# Designing a minibinder against endoribonuclease YbeY

The target is endoribonuclease YbeY: MSFFIEKEVECNFNFDYEKVAEAVVSASLEHENFPYEAEVNLTLTDNEGIHAINKEYRQIDRPTDVLSFPMLSYETPGDFSFLSDENEDDFNPDTGEVMLGDIIISVDKVKEQAVEYGHSEKREFAFLITHSMLHLFGYDHMEADEAAVMEEHQRKILDALGITR

The starting minibinder is: MKEKLEKEMKKYIKLLKKDPDKLNESDRKELLSAIKKLRKILYELEKSDDFSKEEYKYLKKLYRKLRYRYQVLFNKKYIER

Here is the predicted structure of the unmutated complex.
Amino acid sequence: MSFFIEKEVECNFNFDYEKVAEAVVSASLEHENFPYEAEVNLTLTDNEGIHAINKEYRQIDRPTDVLSFPMLSYETPGDFSFLSDENEDDFNPDTGEVMLGDIIISVDKVKEQAVEYGHSEKREFAFLITHSMLHLFGYDHMEADEAAVMEEHQRKILDALGITR
Amino acid sequence: MKEKLEKEMKKYIKLLKKDPDKLNESDRKELLSAIKKLRKILYELEKSDDFSKEEYKYLKKLYRKLRYRYQVLFNKKYIER
């Protein structure tokens, strides 16, 4: 696995956020039994920075807590059977890794939402990464049954890490 | 080597500015190829330790912009919480 963290802002968390992020990404890959080594890119920014990204790439003129940019196109969430030696587009030929995608998180939103929802900054940070990783695996929550599936996966991943309220 | 890298960077910048309404499958493959090539360049620079920190930062930003453009234009899922 190649995991890259780019920091656009100072991240004043009271926990080892780089280790937590790597642990969540690794646990998400393990939970899904992802069949290859993966590249994942995390960008840590603030409300201003994620606002600019949301406006430029989604044409939504407001900040958000997280943006997920999947590299893969799925027919079924969590079904990786399309990844094969016949589909070279999804692989980096130099590393053999699947380019899974990008996660962008506002540190401001992590702090604001931890207060709002009544849990730790660590829990909120881990939740947003877990949530985004499931989007990178093709899960969505537009329908109630999809949301229930996604929520169960998120719960299992966070429970495996011992990260609770 | 430096001249070759500058030529590649100009190519990547041009891909970032191309009209999204006029992109086709050939453009998708070209953008994806640029992403993979720049990843390789960054990997080689990390191993060599013989590079300008400013050039490395610029290339990392360019790599991120190429990924975002590909993901937005050819992979239609943006998901907010």

All structures and outcomes here come from a predictive model, not from measurement, and real binding may differ.

## Contacts with the target's acidic loop and strands

The first design combines K29E and R67Y. In the starting binder, our initial reference, Lys29 forms a salt bridge with target Asp89, while Arg67 bridges to target Asp102 and rests against Asn41. Predicted affinity decreases sharply, and no reliable binding mode emerges. Both replacements remove a positive charge beside a carboxylate, and glutamate may add repulsion, but their effects cannot be separated.

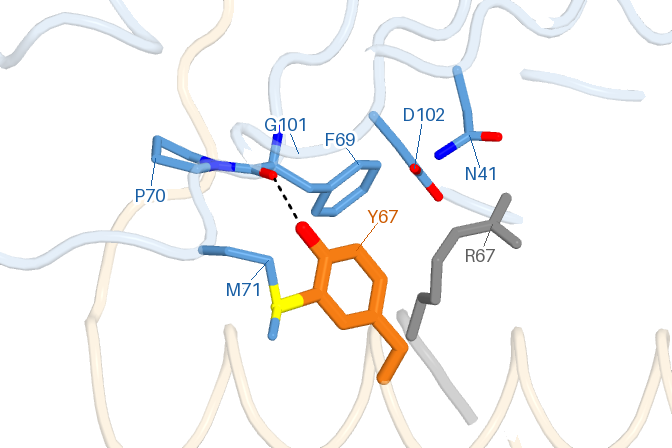
R67Y near target Asn41 and Asp102, with the old side chain gray, the new one orange and target residues blue. Dashes in these pictures mark polar contacts in a single prediction; a bond that most other predictions lack is treated as absent in the text.

Next come K36V and R64S. Binder Lys36 hydrogen-bonds to the target backbone at Glu88, Asp89 and Phe91 and touches Pro93 and Met99; binder Arg64 pairs with target Glu6 and Glu8. The design ranks far lower, and its placement is uncertain. Valine and serine are probably too short to reach these partners, and neither supplies a charge.

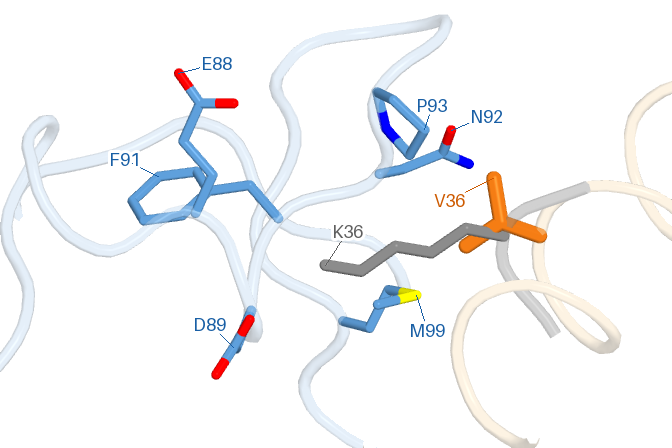
K36V beside target Glu88, Asp89, Phe91, Pro93 and Met99.

L32G, Y68F and Q71M are tested together. Binder Leu32 touches target Asp89, and binder Tyr68 lies against target Ile53, Tyr57, Asp102 and Ile104. Binder Gln71 contacts target Phe69 and Met71, hydrogen-bonding to the Phe69 backbone and to Asp102. The combination is computed to be strongly unfavorable, with no dependable pose. Glycine may destabilize helix 2, and the other replacements remove polar groups, but the responsible change is unknown.

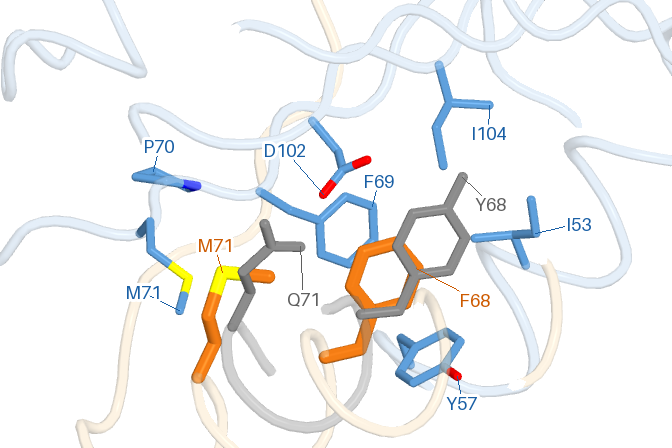
Y68F and Q71M among target Ile53, Tyr57, Phe69, Met71, Asp102 and Ile104.

## The binder's tail

Y78E and I79N alter the C-terminal tail, where binder Tyr78 leans on target Arg58 and Phe69, and binder Ile79 on target His135. Predicted affinity is essentially unchanged, and the reference stays. Neither new residue holds a lasting contact, which suggests that the original side chains contribute little at this stage.

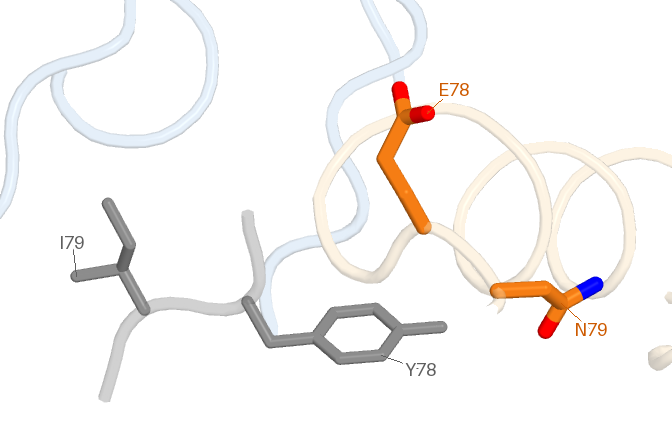
Y78E and I79N, with the old binder laid onto the new pose and no target residue near enough to draw.

## Helices 2 and 3 around the acidic loop

Another design carries L32F, Y63M and R69Y. Binder Leu32 sits against target Asp89, binder Tyr63 hydrogen-bonds to target Glu39, and binder Arg69 only grazes target Tyr57. The modelled interface deteriorates severely, leaving no trustworthy arrangement. Phenylalanine might crowd the loop around Asp89, but there are no contacts from which to judge.

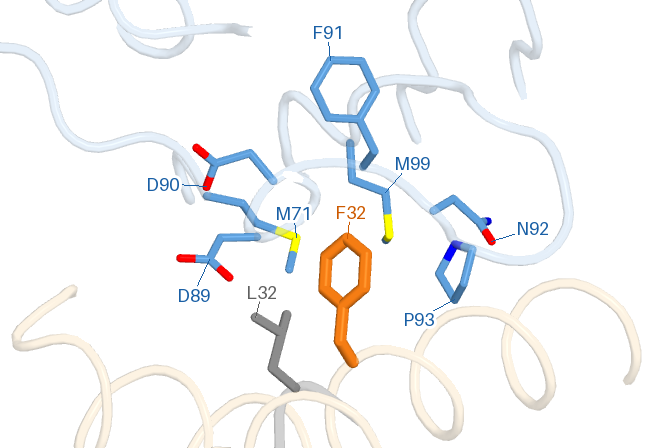
L32F beside target Met71, Asp89, Phe91 and Met99.

R28W replaces a binder arginine that forms a salt bridge with target Asp89. Predicted affinity decreases, and the binder's position becomes uncertain. Because this is a single replacement, the loss belongs to position 28. A bulky, neutral indole is presumably a poor substitute for a positive charge beside aspartate.

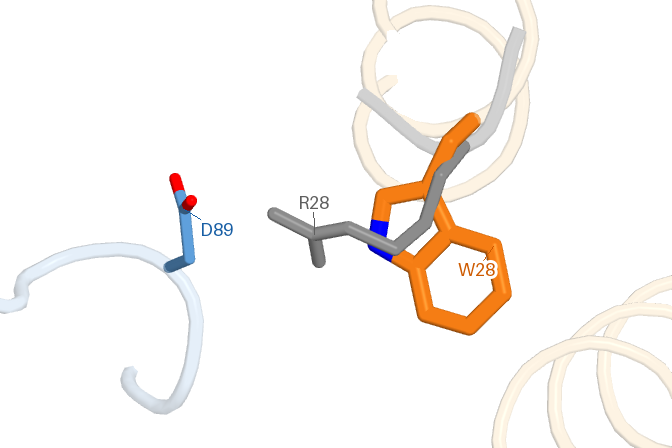
R28W next to target Asp89.

K36Y changes the binder lysine that hydrogen-bonds to the backbone of target Glu88, Asp89 and Phe91. The modelled interface improves, and this design becomes the reference. Binder Tyr36 keeps a hydrogen bond to the Asp89 backbone and lies across target Phe91, Asn92, Pro93 and Met99. Binder Ile35 and Arg67 now also touch target Met99, and binder Arg39 bonds to target Ser2. Tyrosine probably suits this site because it offers both a broad packing surface and a hydrogen-bond donor, neither of which valine provides.

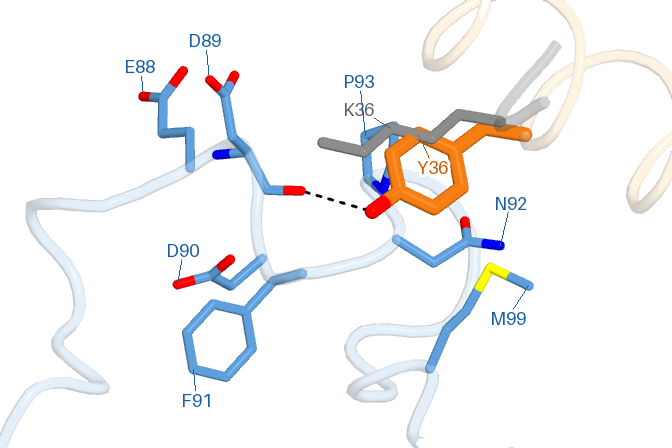
K36Y against target Asp89, Phe91, Asn92, Pro93 and Met99.

## The central strands and the tail's surroundings

R69V, Q71K and E80Y come next. Binder Arg69 scarcely meets target Tyr57, while binder Gln71 touches target Phe69 and Met71 and bonds to Asp102. Binder Glu80 forms salt bridges with target Arg58 and Arg62 and a hydrogen bond with Thr64. The design ranks much lower, with no well-defined complex. Losing the tail's charge pairing is one possible cause; placing lysine against nonpolar side chains is another.

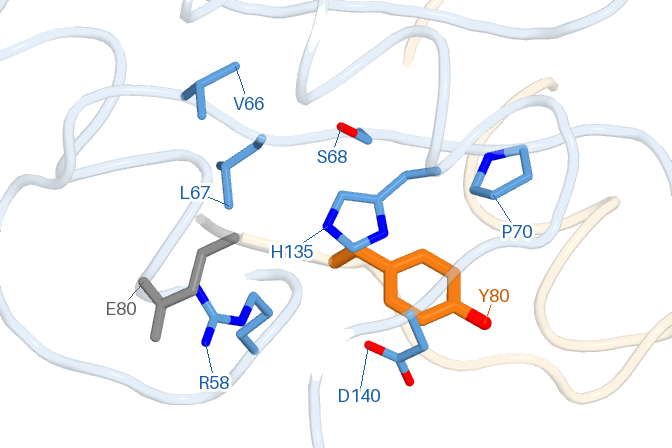
E80Y near target Arg58, Ser68, Pro70, His135 and Asp140.

Consider now L32K, R67N and Y78L. In the reference, binder Leu32 touches target Asp89, binder Arg67 bridges to target Asp102, and binder Tyr78 contacts target Arg58 and Phe69. Predicted affinity decreases greatly. Binder Lys32 gains a salt bridge with target Asp90, and binder Leu78 rests on target Tyr57, Arg58 and Phe69. However, binder Asn67 offers Asp102 only a neutral hydrogen bond, and binder Tyr36 and Arg39 lose their bonds to the target's Asp89 backbone and Ser2. The new contacts apparently cannot compensate for those lost.

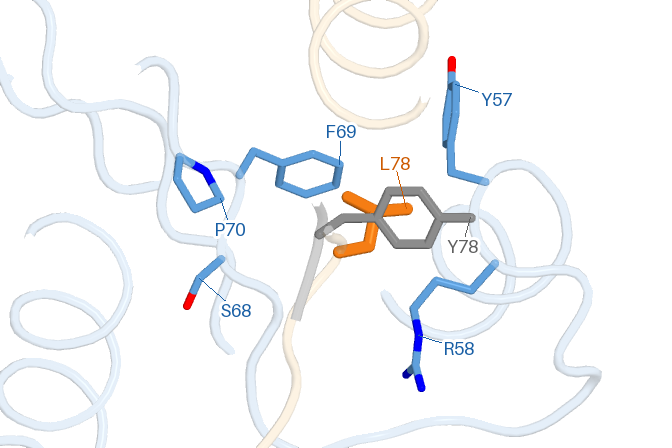
Y78L beside target Tyr57, Arg58 and Phe69.

Y63K, R67L and E80Y replace the binder's partners for target Glu39, Asp102 and the Arg58/Arg62 pair, respectively. Together they are computed to be very unfavorable. The binder shifts: its Lys63 takes over the salt bridge to target Asp102, its Leu67 meets target Phe69 and Met71, and its Tyr80 lies against target Pro70, His135 and Asp140. Binder Tyr36 again loses its bond to the target backbone. Moving a positive charge along the helix may pull the binder out of register.

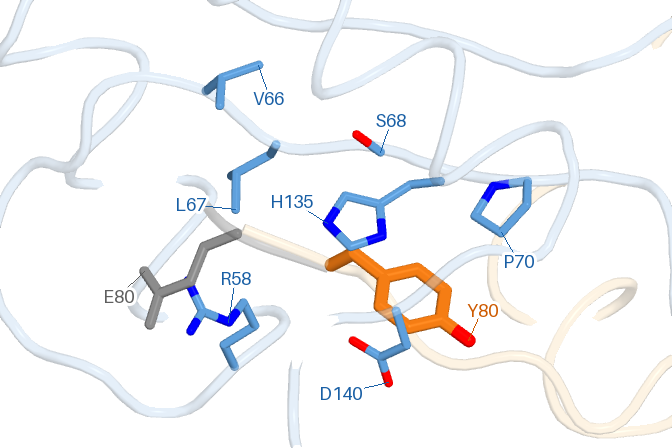
E80Y with target Arg58, Ser68, Pro70, His135 and Asp140.

The following design pairs I35V with Y63K. Binder Ile35 touches target Met99, and binder Tyr63 bonds to target Glu39. The modelled interface deteriorates markedly, and no convincing pose is found. Both designs containing Lys63 fare poorly, which casts suspicion on it, although the shorter valine could also weaken packing against Met99.

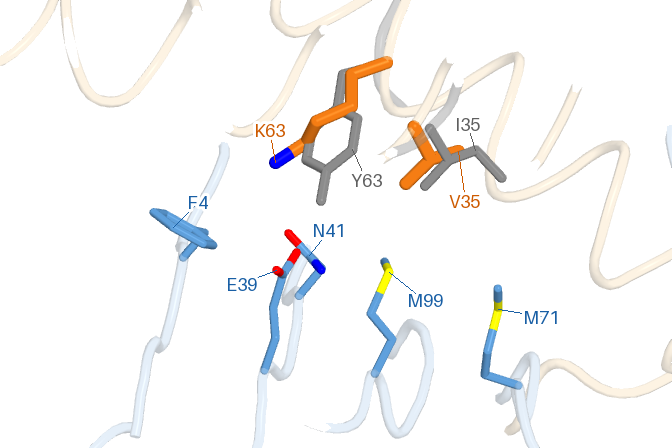
Y63K and I35V, laid onto the earlier design's pose, near target Phe4, Glu39, Asn41 and Met99.

## Helix 3 along target residues 69 to 73

Q71Y and N75V replace two amides. Binder Gln71 contacts target Phe69, Met71 and Asp102, while binder Asn75 hydrogen-bonds to target Ser73 and the backbone of Pro70 and Leu72. Predicted affinity increases, making this the new reference. Binder Tyr71 lies against target Phe69 and Pro70, and binder Val75 against target Met71. This largely nonpolar patch seems to reward hydrophobic coverage over the lost hydrogen bonds, though the credit belongs to the pair.

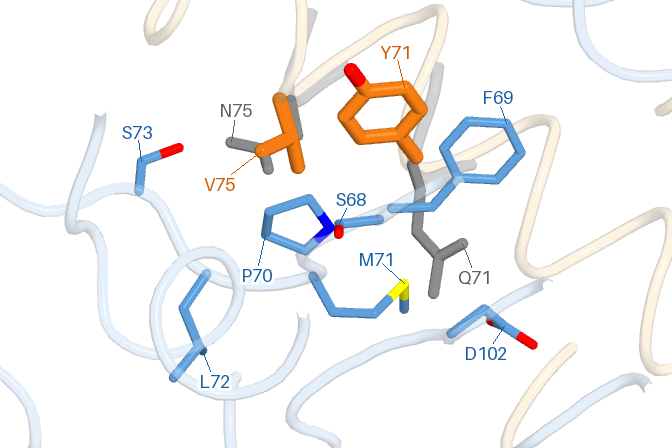
Q71Y and N75V along target Phe69, Pro70, Met71 and Ser73.

Y68I shrinks the binder side chain that spans target Ile53, Tyr57, Phe69, Asp102 and Ile104. The design ranks about level with the reference and is not adopted. Binder Ile68 reaches only Tyr57 and Phe69, but binder Val72 gains contact with target Phe69, and binder Arg81 with target Val66. These gains may offset the loss, and an aromatic ring appears dispensable here.

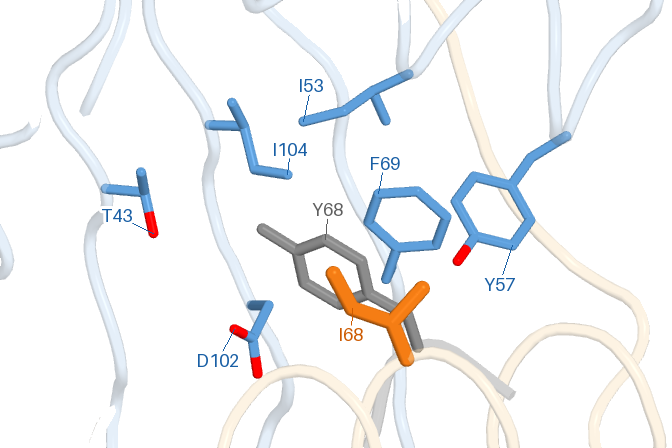
Y68I among target Ile53, Tyr57, Phe69, Asp102 and Ile104.

## Charged and polar positions around the interface

K40G, K65F and R67E remove positive charges from both helices. Binder Lys40 pairs with target Asp94, binder Lys65 just brushes target Tyr57, and binder Arg67 pairs with target Asp102. Predicted affinity decreases steeply, and the complex cannot be placed with confidence. Glutamate facing Asp102 should be repulsive, though the loss of the Asp94 salt bridge and the glycine in helix 2 may also contribute.

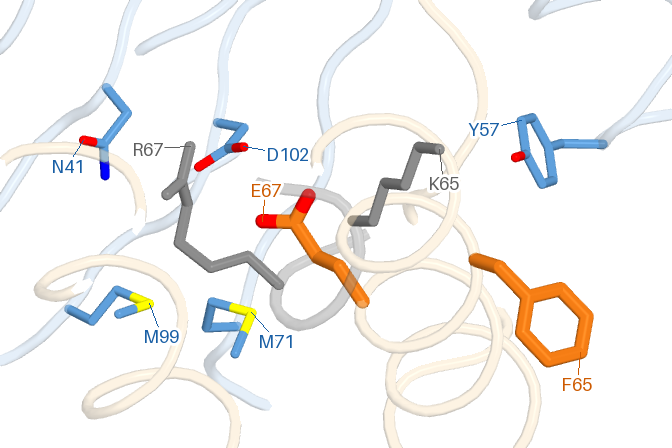
R67E and K65F near target Asn41, Tyr57, Met99 and Asp102.

K57Q and Y63A change binder Lys57, which has no persistent target contact, and binder Tyr63, the partner of target Glu39. The pair is computed to be roughly neutral, so the reference stands. Neither new side chain holds on to the target. Binder Arg39 trades its links to target Ser2 and Glu97 for one to Asn41, and binder Tyr71 bonds to the target's Asp102 backbone. The Tyr63 hydrogen bond therefore seems optional, and its loss alone is unlikely to explain the earlier setbacks with methionine or lysine.

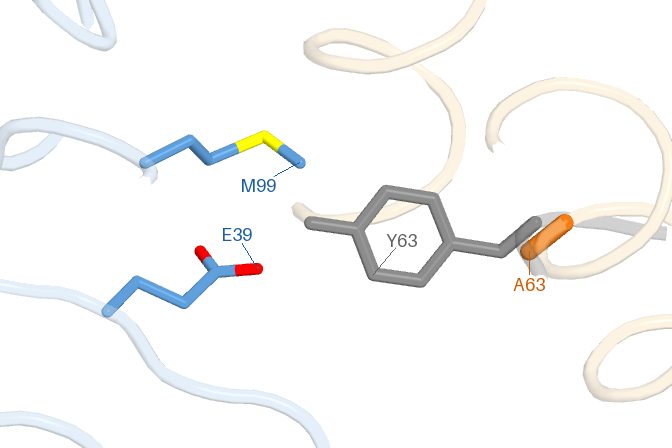
Y63A near target Glu39 and Met99.

K22D, L23A and K57Q all affect binder residues with no consistent target contact. This design ranks higher and is carried forward as the reference. The new residues also stay clear of the target. Elsewhere, binder Tyr71 bonds to the target's Asp102 backbone, binder Tyr78 gains contact with target Tyr57, and binder Arg64 exchanges its hydrogen bond to target Thr43 for packing. The contacts do not clearly explain the gain; an indirect effect on the binder's fold is possible.

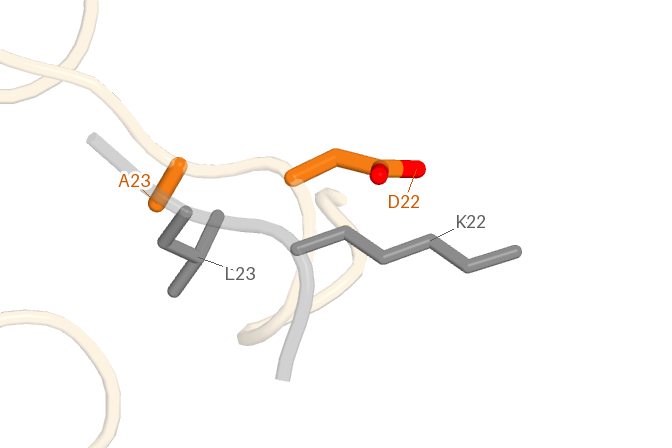
K22D and L23A, with no target residue close enough to be shown.

K40R alters the binder lysine that rests against target Asp94 and forms a salt bridge with it. The modelled interface is about as good as before, and the lysine is retained. Arginine makes the same contacts, while binder Arg81 adds a backbone hydrogen bond to target His131. Either positive side chain appears to serve Asp94.

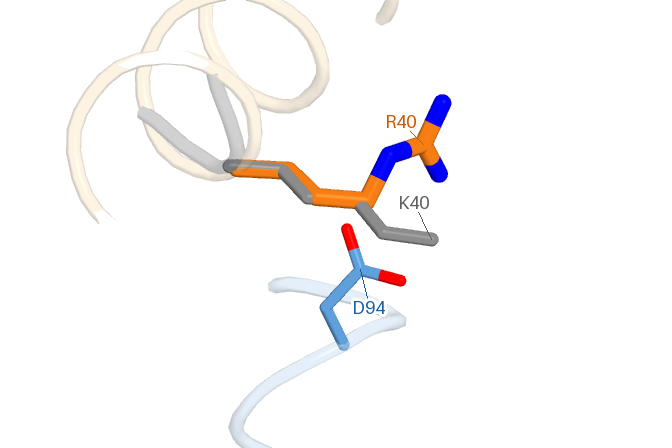
R40 in place of K40 (K40R), beside target Asp94.

E25M and R39F are introduced together. Binder Glu25 lies near the like-charged target Asp89, while binder Arg39 bonds to target Ser2, touches Phe4 and bridges to Glu39. The result is computed to be highly unfavorable. Binder Met25 makes no stable contact, and binder Phe39 packs against target Phe4, Asn92 and Thr95 without the polar bonds. Although new salt bridges appear elsewhere, binder Arg64 loses its bridge to target Glu6. Losing the arginine at 39 probably outweighs any relief of repulsion at 25, but neither replacement is tested alone.

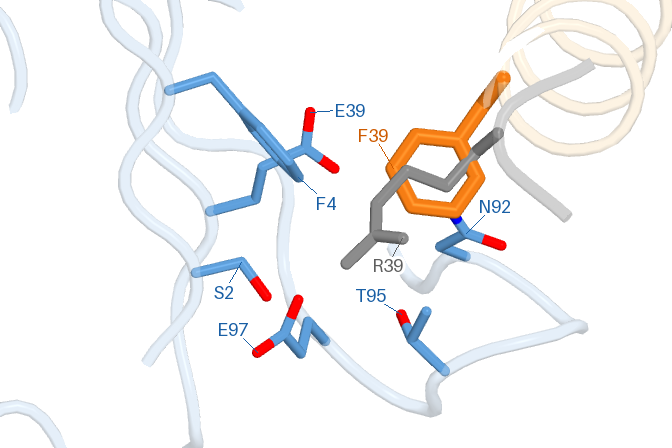
R39F among target Ser2, Phe4, Glu39, Asn92 and Thr95.

## What YbeY wants from a binder

The best design carries K22D, L23A, K36Y, K57Q, Q71Y and N75V. It ranks far higher than the start, and its interface is predicted with confidence.

Its sequence is: MKEKLEKEMKKYIKLLKKDPDDANESDRKELLSAIYKLRKILYELEKSDDFSKEEYQYLKKLYRKLRYRYYVLFVKKYIER

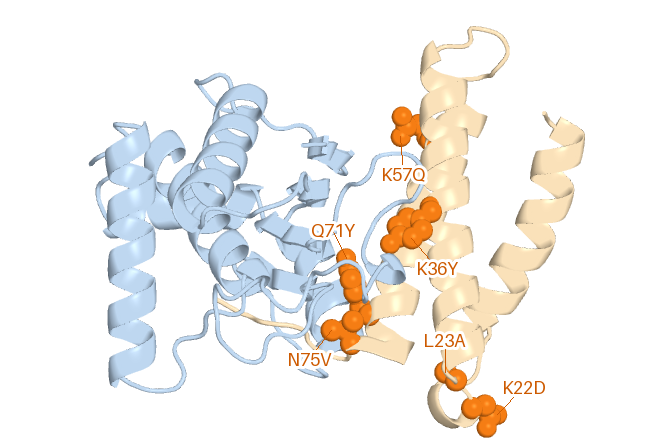
The final complex, with the target pale blue, the binder pale orange and side chains that differ from the start as orange spheres.

The predictions favor positive side chains facing the target's carboxylates: binder Arg28 at Asp89, Arg39 at Glu39, Lys40 or Arg40 at Asp94, Arg64 at Glu6 and Glu8, and Arg67 at Asp102. The evidence is most direct for Arg28. Every design replacing Arg67 ranks far lower, but each also carries other changes.

Among these charges, the predictions favor well-placed packing. Binder position 36 suits tyrosine, which covers target residues 91 to 93 and Met99 while bonding to the Asp89 backbone. Binder Tyr71 and Val75 together suit the patch formed by target Phe69, Pro70 and Met71. In the tail, binder Glu80 pairs with target Arg58 and Arg62, and binder Arg81 with target Asp65.

There is some latitude at binder positions 63 (alanine), 68 (isoleucine), 78 and 79 (polar residues), each in the background tested. The predictions argue against trading salt bridges for aromatic bulk and against placing acidic residues opposite target Asp89 or Asp102. Less certainly, since these come only from combined replacements, they also disfavor lysine at binder position 63, changes to binder Leu32 and glycine within helix 2.